# Side-chain swaps in a minibinder against a Ktedonobacteria polyketide cyclase

A phenylalanine on a β-strand of this Ktedonobacteria polyketide cyclase lies in contact with both interface helices of a 76-residue minibinder. Around it, the sheet presents a hydrophobic patch bordered by charged residues. All structures and binding outcomes described here are computed, and none has been measured.

Target sequence (possibly one domain of the protein): MPRASRSIFVKADPDQVFEFTNDIPRWTELYTNMSAARVVSFERDGRFAKLVFELTNKEGHTWQAWRILDYKDRVAMSRRGTPSFPYVFHHLTWTYEPAEGGTLMTWTDDFEMDPESPIKNEVSLEPMLEHMGESQANFKKVIESYLAAPAS

Starting binder: MTEKEKALEKFEEAIFKAIKANPDDDGPFQLFILLKDYKNGNIEKLTKEEVIEYLKNAKISKKEEIIEALEELKKA

Backbone model:
């Protein structure tokens, strides 16, 4: 089971980073390869929320995923739903820890590639780490443009 | 928060920890979804036997933590 993990420092308050990055429709700006992102359902009862969201990439592929939010410890977990291809499973964990002057945002991807996938498990880790790093860099840029703007 | 609300949050937290610890096992994740349906009245009861079935492949320490939290919830 491949596991990829990357962290990036974001110069913004952890609660704000958590809220901003879990505003699913904003993922069309936060990711560079998403053409649509919407919340299908959302239920929050105190500390925890569950939601279903739907993404469409710029190649026109659409899928849904479950996501669970922990508002106390600032943790988000997603699990890919329908369709699951090219994965057998894909589980994403995002954590948001206070750091001096901002937030250390950590992504951990646990996954297994479908046997029919063009990309196989044994060669999937490095491309995944590269995509995570590129995505995190864009997240950082967008978040800081909105949240760390200079006072006027 | 009532004692029942506190016990319910502990149960949710135990399941959430099990999800994080078992990323290749869909059972704990589906159990969390089922708990939300129970809380909002979409199902009338949540049995120990159902909880055990969803956790059949989870690490033993996570099973025990969740079952203990369920028993505390039933007492509240």
């Amino acid at each position: 089971m491949p596991r990829a993990s990357r962290s990036i420092f974001v110069k913004a308050d952890p609660d704000q980073v958590f809220e901003f990055t879990n505003d699913i429709p904003r993922w069309t700006e936060l990711y560079t390869n998403m053409s649509a992102a919407r919340v299908v359902s959302f239920e929050r009862d105190g500390r925890f929320a569950k939601l279903v969201f739907e993404l469409t990439n710029k190649e026109g592929h659409t899928w849904q995923a479950w996501r669970i939010l922990d508002y106390k410890d600032r943790v988000a977990m997603s699990r890919r739903g329908t369709p699951s291809f090219p994965y057998v499973f894909h589980h994403l964990t995002w954590t948001y820890e206070p750091a001096e002057g901002g937030t250390l945002m950590t992504w951990t991807d646990d996954f297994e590639m479908d046997p029919e996938s063009p990309i196989k498990n044994e060669v999937s880790l490095e491309p995944m780490l590269e995509h995570m790093g590129e995505s995190q860099a864009n997240f950082k840029k967008v978040i800081e443009s909105y949240l760390a703007a200079p006072a006027s | 928060m009532t004692e029942k609300e506190k016990a319910l949050e502990k149960f949710e937290e135990a399941i959430f920890k099990a999800i994080k610890a078992n990323p290749d096992d869909d059972g704990p994740f589906q159990l969390f979804i089922l708990l939300k349906d129970y809380k909002n009245g979409n199902i009338e009861k949540l049995t120990k036997e159902e909880v055990i079935e969803y956790l059949k492949n989870a690490k033993i320490s996570k099973k025990e933590e969740i079952i203990e939290a369920l028993e505390e919830l039933k007492k509240a």

From helix 1 of the binder, Phe16 rests on the target's Phe48, Ile68, Asp70, Val75 and Met77. From helix 2, Phe29, Phe32 and Ile33 together cover the target's Phe48, Lys50, Trp66, Ile68 and Arg79. The loop between these helices reaches the target's Phe89 and His91.

Every swap is in the binder. Each mutant is built on, and compared with, the best design so far, called the incumbent.

## K20F, D25E and I33K

The interface after these swaps is predicted to be far less stable, with no reliable binding pose. In the incumbent, Lys20 lies against the target's Met77, Asp25 grazes Arg79, and Ile33 contacts Lys50 and Trp66. A lysine at 33 could be repelled by the target's Lys50, although the other swaps may contribute.

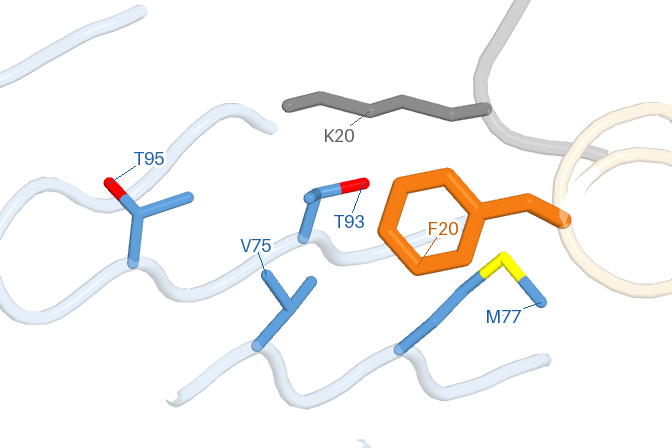
K20F near the target's Val75, Met77, Thr93 and Thr95, with the old side chain in gray, the new one in orange and target residues in blue. In every panel, a dashed line is a polar contact in that particular model; the discussion ignores those that don't recur across predictions.

## I19K and K39A

This pair is predicted to be strongly affinity-reducing, and the mutant cannot be placed with confidence. Lysine brings a charge to where Ile19 meets the target's nonpolar Met77, while alanine cannot replace the salt bridge from Lys39 to the target's Asp45. Either change could be costly.

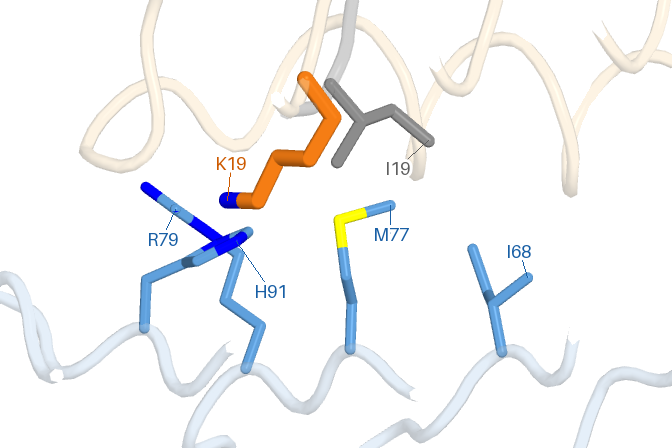
I19K, overlaid on the incumbent's pose, near the target's Ile68, Met77, Arg79 and His91.

## F32L and V51I

These swaps yield a much looser binder in the model, without a dependable pose. Phe32 normally sits against the target's Phe48 and Ile68, and the smaller leucine may fill that space poorly. Val51, in helix 3, has no steady target contact, so any effect there is probably indirect.

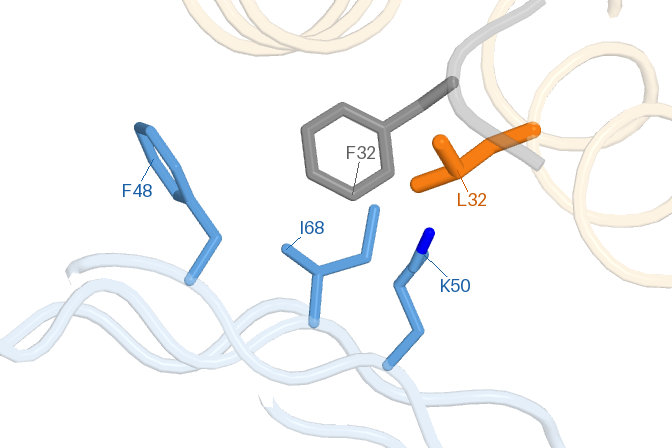
F32L beside the target's Phe48, Lys50 and Ile68.

## E9P, D25E and F32Y

Next to the incumbent, this mutant is expected to bind far worse, and its placement is uncertain. Proline removes the carboxylate that pairs Glu9 with the target's Arg47 and tends to disrupt a helix. Tyrosine at 32 adds a hydroxyl to a ring in hydrophobic surroundings. Neither effect can be separated from lengthening the loop's Asp25.

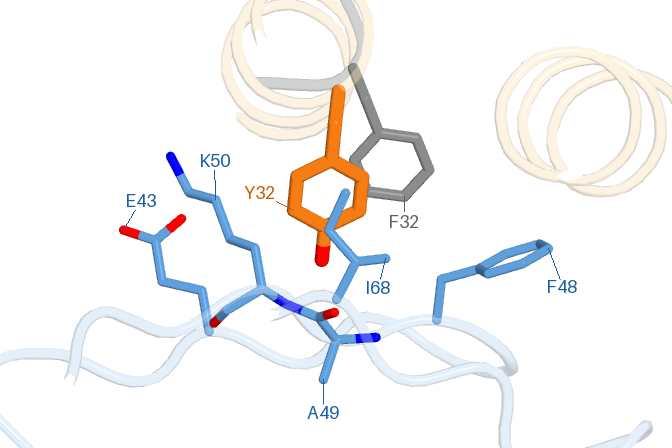
F32Y, overlaid on the incumbent's pose, near the target's Glu43, Phe48, Ala49, Lys50 and Ile68.

## E12W and I33H

The prediction makes this pair a loser for binding. Trp12 keeps the glutamate's contact with the target's Phe48 and adds Lys50, while His33 meets Lys50 and Trp66 as isoleucine did. The binder's Phe16 and Phe29 also gain the target's Leu69 and His91, respectively. These contacts do not explain the decline, though histidine may be too polar here.

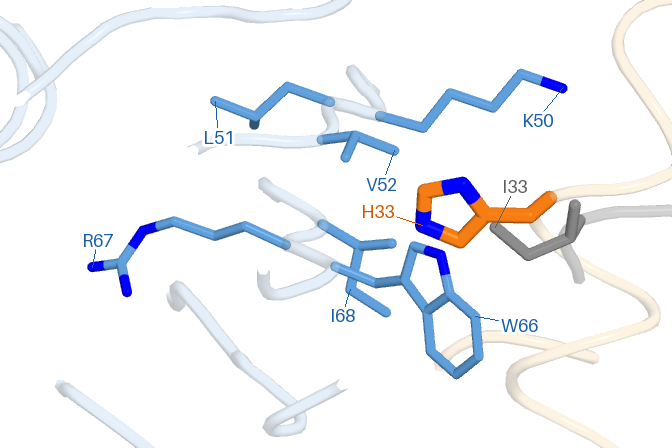
I33H among the target's Lys50, Leu51, Val52, Trp66, Arg67 and Ile68.

## E13W, P23D and K39S

With these swaps, predicted affinity falls sharply and no convincing pose emerges. They remove the partners for two salt bridges, from Glu13 to the target's Arg47 and from Lys39 to Asp45. They also put an acid in place of Pro23, which lies against the target's His91 and the already negative Asp110.

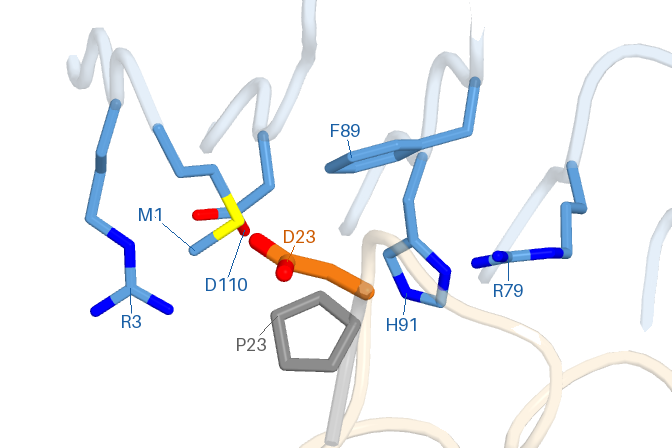
P23D, overlaid on the incumbent's pose, near the target's Met1, Arg3, Arg79, Phe89, His91 and Asp110.

## D25E, I33V and K39Y

The modelled interface is far less stable, and the binder's position is unresolved. Valine offers less surface than Ile33 to the target's Lys50 and Trp66, and tyrosine lacks the charge that pairs Lys39 with Asp45. D25E has now appeared in three poorly scoring combinations, but its slight contact with the target's Arg79 suggests no clear cause.

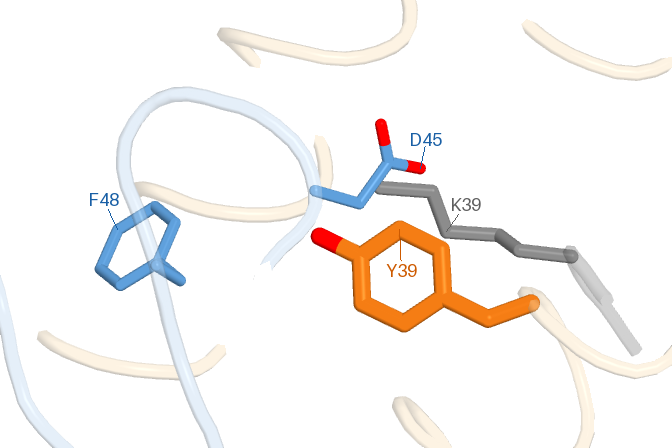
K39Y, overlaid on the incumbent's pose, near the target's Asp45 and Phe48.

## E9M and K20E

The computed effect is strongly affinity-reducing, with no trustworthy pose. Methionine cannot reproduce the salt bridge from Glu9 to the target's Arg47. K20E reverses the charge of a side chain resting on the target's Met77 and shortens its nonpolar stem.

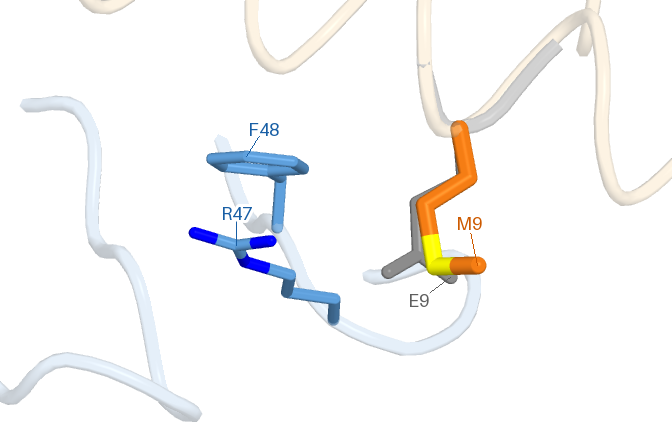
E9M, overlaid on the incumbent's pose, near the target's Arg47 and Phe48.

## E9D, E12D and E13D

Together these swaps yield a much looser predicted binder. Asp9 loses hold of the target's Arg47, although Asp13 keeps its salt bridge to that residue. Asp12 still touches Phe48 but sits near the like-charged Asp45, and the binder's Phe29 gains the target's His91. Since every charge is conserved, shorter reach or aspartate's lower helix propensity is a likely cause.

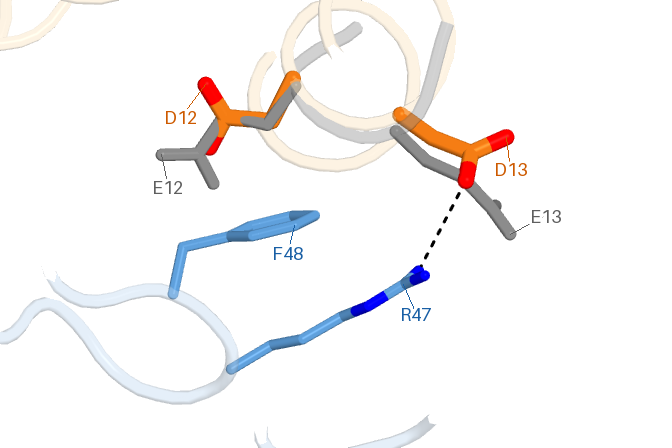
E13D and E12D beside the target's Arg47 and Phe48.

## E9F, E12T and F29L

This mutant is predicted to bind far worse than the incumbent and finds no well-defined pose. The swaps remove the acid facing the target's Arg47, shorten the side chain on Phe48, and take away the ring lying against Trp66, Ile68 and Arg79. Leucine may cover that last surface poorly, but its share of the loss is unknown.

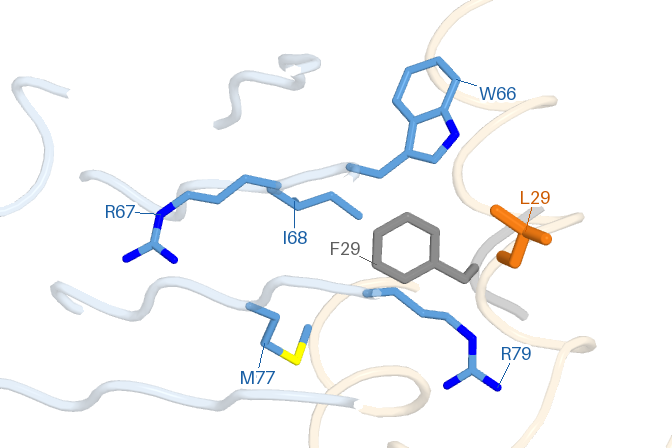
F29L, overlaid on the incumbent's pose, near the target's Trp66, Arg67, Ile68, Met77 and Arg79.

## F29W and I33F

In the model, this pair is a winner for binding. Trp29 retains the target's Trp66, Ile68 and Arg79 and extends to Arg67, Met77, Ser78 and His91. Phe33 keeps Lys50 and Trp66 and adds Leu51 and Ile68. Nearby, the binder's Asp26 settles against the target's Arg79, and its Gln30 against Trp66.

The larger rings plausibly bury more of the sheet, including the nonpolar stems of its basic residues. Both swaps are carried forward in the new incumbent.

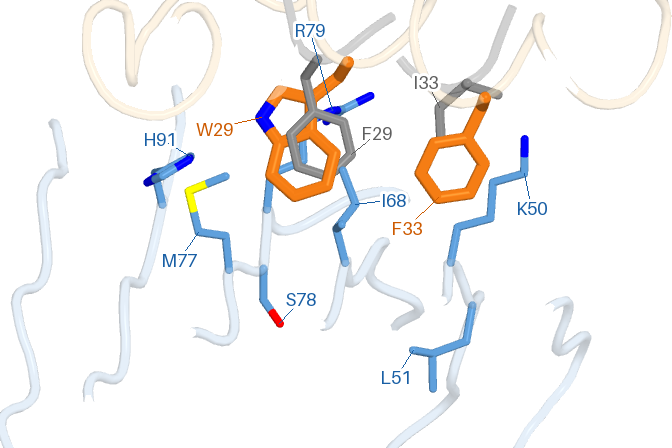
F29W and I33F against the target's Lys50, Leu51, Ile68, Met77, Ser78, Arg79 and His91.

## E12M and P23N

Affinity is expected to drop steeply after these swaps, and the pose becomes unreliable. Methionine could in principle suit the target's Phe48, which Glu12 touches. Asparagine gives up the rigid ring that Pro23 sets against the target's His91 and Asp110, possibly loosening the loop.

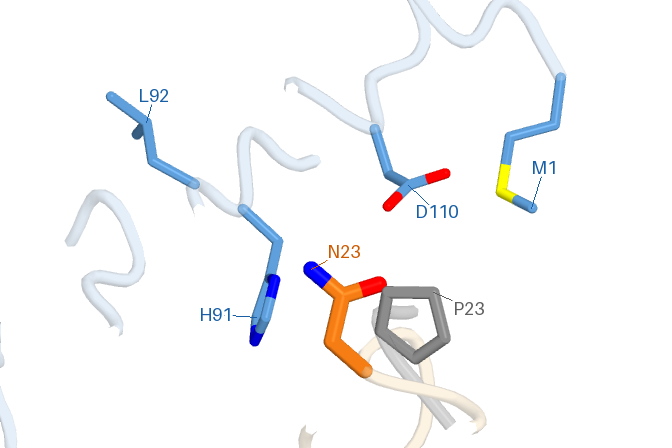
P23N, overlaid on the incumbent's pose, near the target's Met1, His91, Leu92 and Asp110.

## E12M, I19T and W29F

The resulting interface is predicted to be less stable. Met12 stays on the target's Phe48 and Thr19 on Met77, but Phe29 no longer reaches His91. The binder's Gln30 leaves the target's Trp66, and Phe32 loses its packing and backbone hydrogen bond with Lys50, although Phe16 gains Leu69.

A smaller ring at 29 and a more polar residue at 19 may both contribute. Because E12M retains a pose here, P23N becomes the likelier culprit in the preceding mutant.

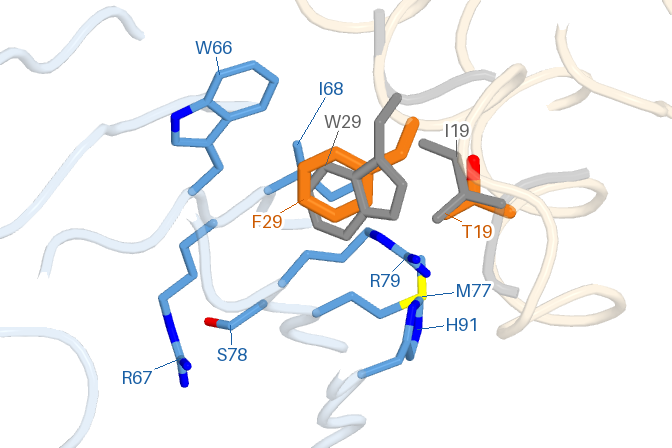
W29F and I19T beside the target's Trp66, Arg67, Ile68, Met77, Ser78, Arg79 and His91.

## L8I, P23E and F32Y

This combination is strongly affinity-reducing in the prediction, leaving no credible pose. Leu8 only brushes the target's Asp45. The other swaps seem more consequential, since Glu23 brings an acid toward the target's Asp110 and Tyr32 adds a hydroxyl where phenylalanine meets Phe48, Lys50 and Ile68.

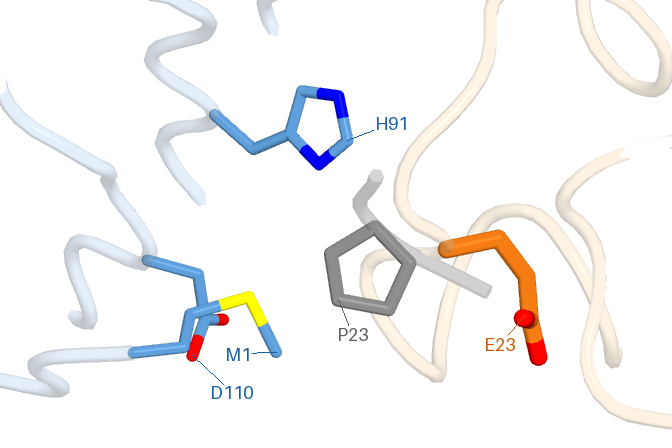
P23E beside the target's Met1, His91 and Asp110.

## D24K, N40K and I43V

These swaps yield a tighter predicted binder. Asp24 touches the target's Met1 and Phe89 in the incumbent, whereas Lys24 keeps Phe89, forms a salt bridge with Glu112 and makes a backbone hydrogen bond to Arg79. Asn40 has no steady partner at this stage, but Lys40 pairs with the target's Glu43. Binder position 43 makes no steady contact before or after.

Elsewhere, the binder's Glu13 gains Phe48 and its Lys36 packs against Asp45. Against this, Glu12 comes near the like-charged Asp45, and the Asp26–Arg79 packing, Gln30–Trp66 packing and Phe32–Lys50 hydrogen bond (binder residue first) are lost. The new salt bridges plausibly outweigh these costs, though neither is tested alone. All three swaps join the incumbent.

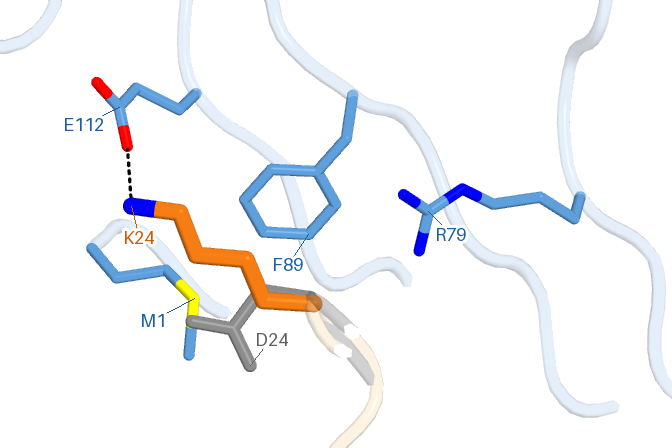
D24K among the target's Met1, Arg79, Phe89 and Glu112.

## E9V and I19V

Compared with the incumbent, this mutant is modelled to bind worse. Val9 loses both the packing and the salt bridge with the target's Arg47, whereas Val19 keeps Met77 and adds Ile68. The binder's Asp26 regains packing with Arg79, its Lys36 loses packing with Asp45, and two close approaches between acids disappear. The missing Arg47 bridge is the most evident explanation, though valine is also a poor helix former.

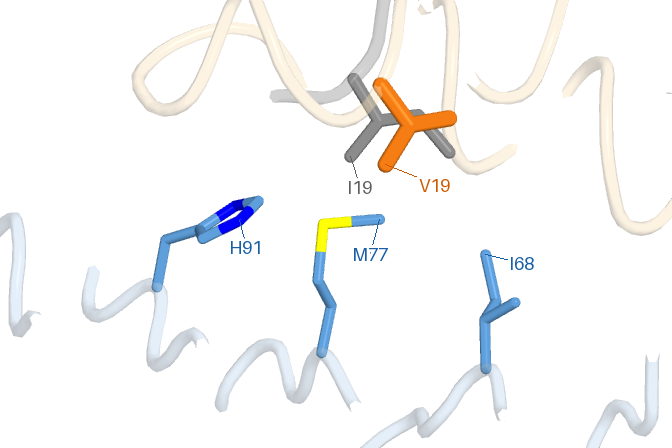
I19V beside the target's Ile68, Met77 and His91.

## G27L and K36T

The computation makes this pair a heavy loser for binding. Lys36 lies along the target's Asp45, Phe48 and Lys50, forming a salt bridge to Asp45 and a hydrogen bond to the Phe48 backbone. Thr36 reaches only Lys50, with which it hydrogen-bonds. The binder's Glu13 also leaves Phe48, while Pro23 gains Met1.

Losing the lysine's reach and charge probably matters most. Position 27 has no steady target contact either way, but leucine could disturb the start of helix 2.

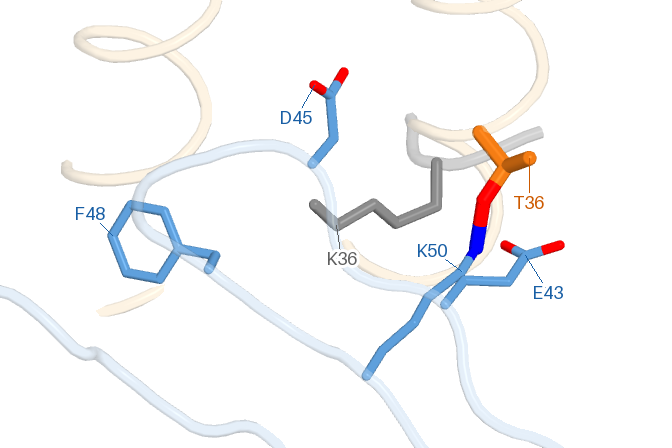
K36T near the target's Glu43, Asp45, Phe48 and Lys50.

## The best design

The final incumbent carries D24K, F29W, I33F, N40K and I43V. It is predicted to bind far better than the starting binder, with a confidently modelled interface.

Final binder: MTEKEKALEKFEEAIFKAIKANPKDDGPWQLFFLLKDYKKGNVEKLTKEEVIEYLKNAKISKKEEIIEALEELKKA

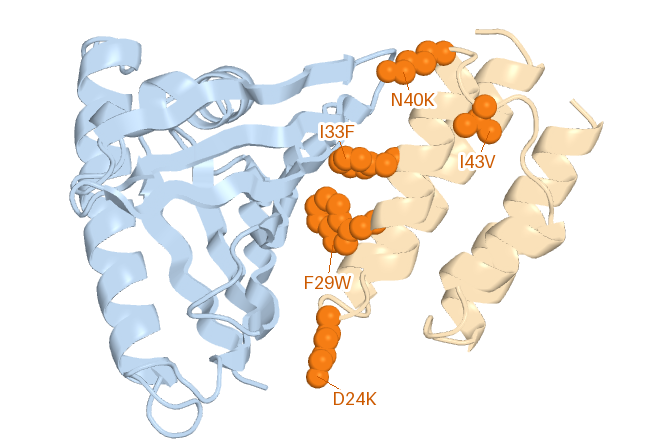
The final complex, with the target in pale blue, the binder in pale orange and side chains that differ from the start as orange spheres.

## What the target wants from a binder

The predictions favor large aromatic side chains over the target's Phe48, Trp66, Ile68 and Met77. The binder supplies Phe16, Trp29, Phe32 and Phe33, supported by Ile19, with Pro23 holding the loop against the target's His91. Phe16 is never varied, so its importance is inferred from its contacts.

Around this patch, the predictions favor complementary charges with enough reach. The binder's Glu9 and Glu13 pair with the target's Arg47, and Asp26 with Arg79. Lysines serve the target's acids, with Lys24 facing Glu112, Lys36 and Lys39 facing Asp45, and Lys40 facing Glu43.

The changes to avoid are smaller or more polar residues at binder positions 19, 29, 32 and 33, replacement of Pro23, shortening of the helix 1 glutamates, and removal of the charges at 9, 36 and 39. Every mutant combines several swaps, so these preferences rest on patterns and contacts rather than on isolated effects.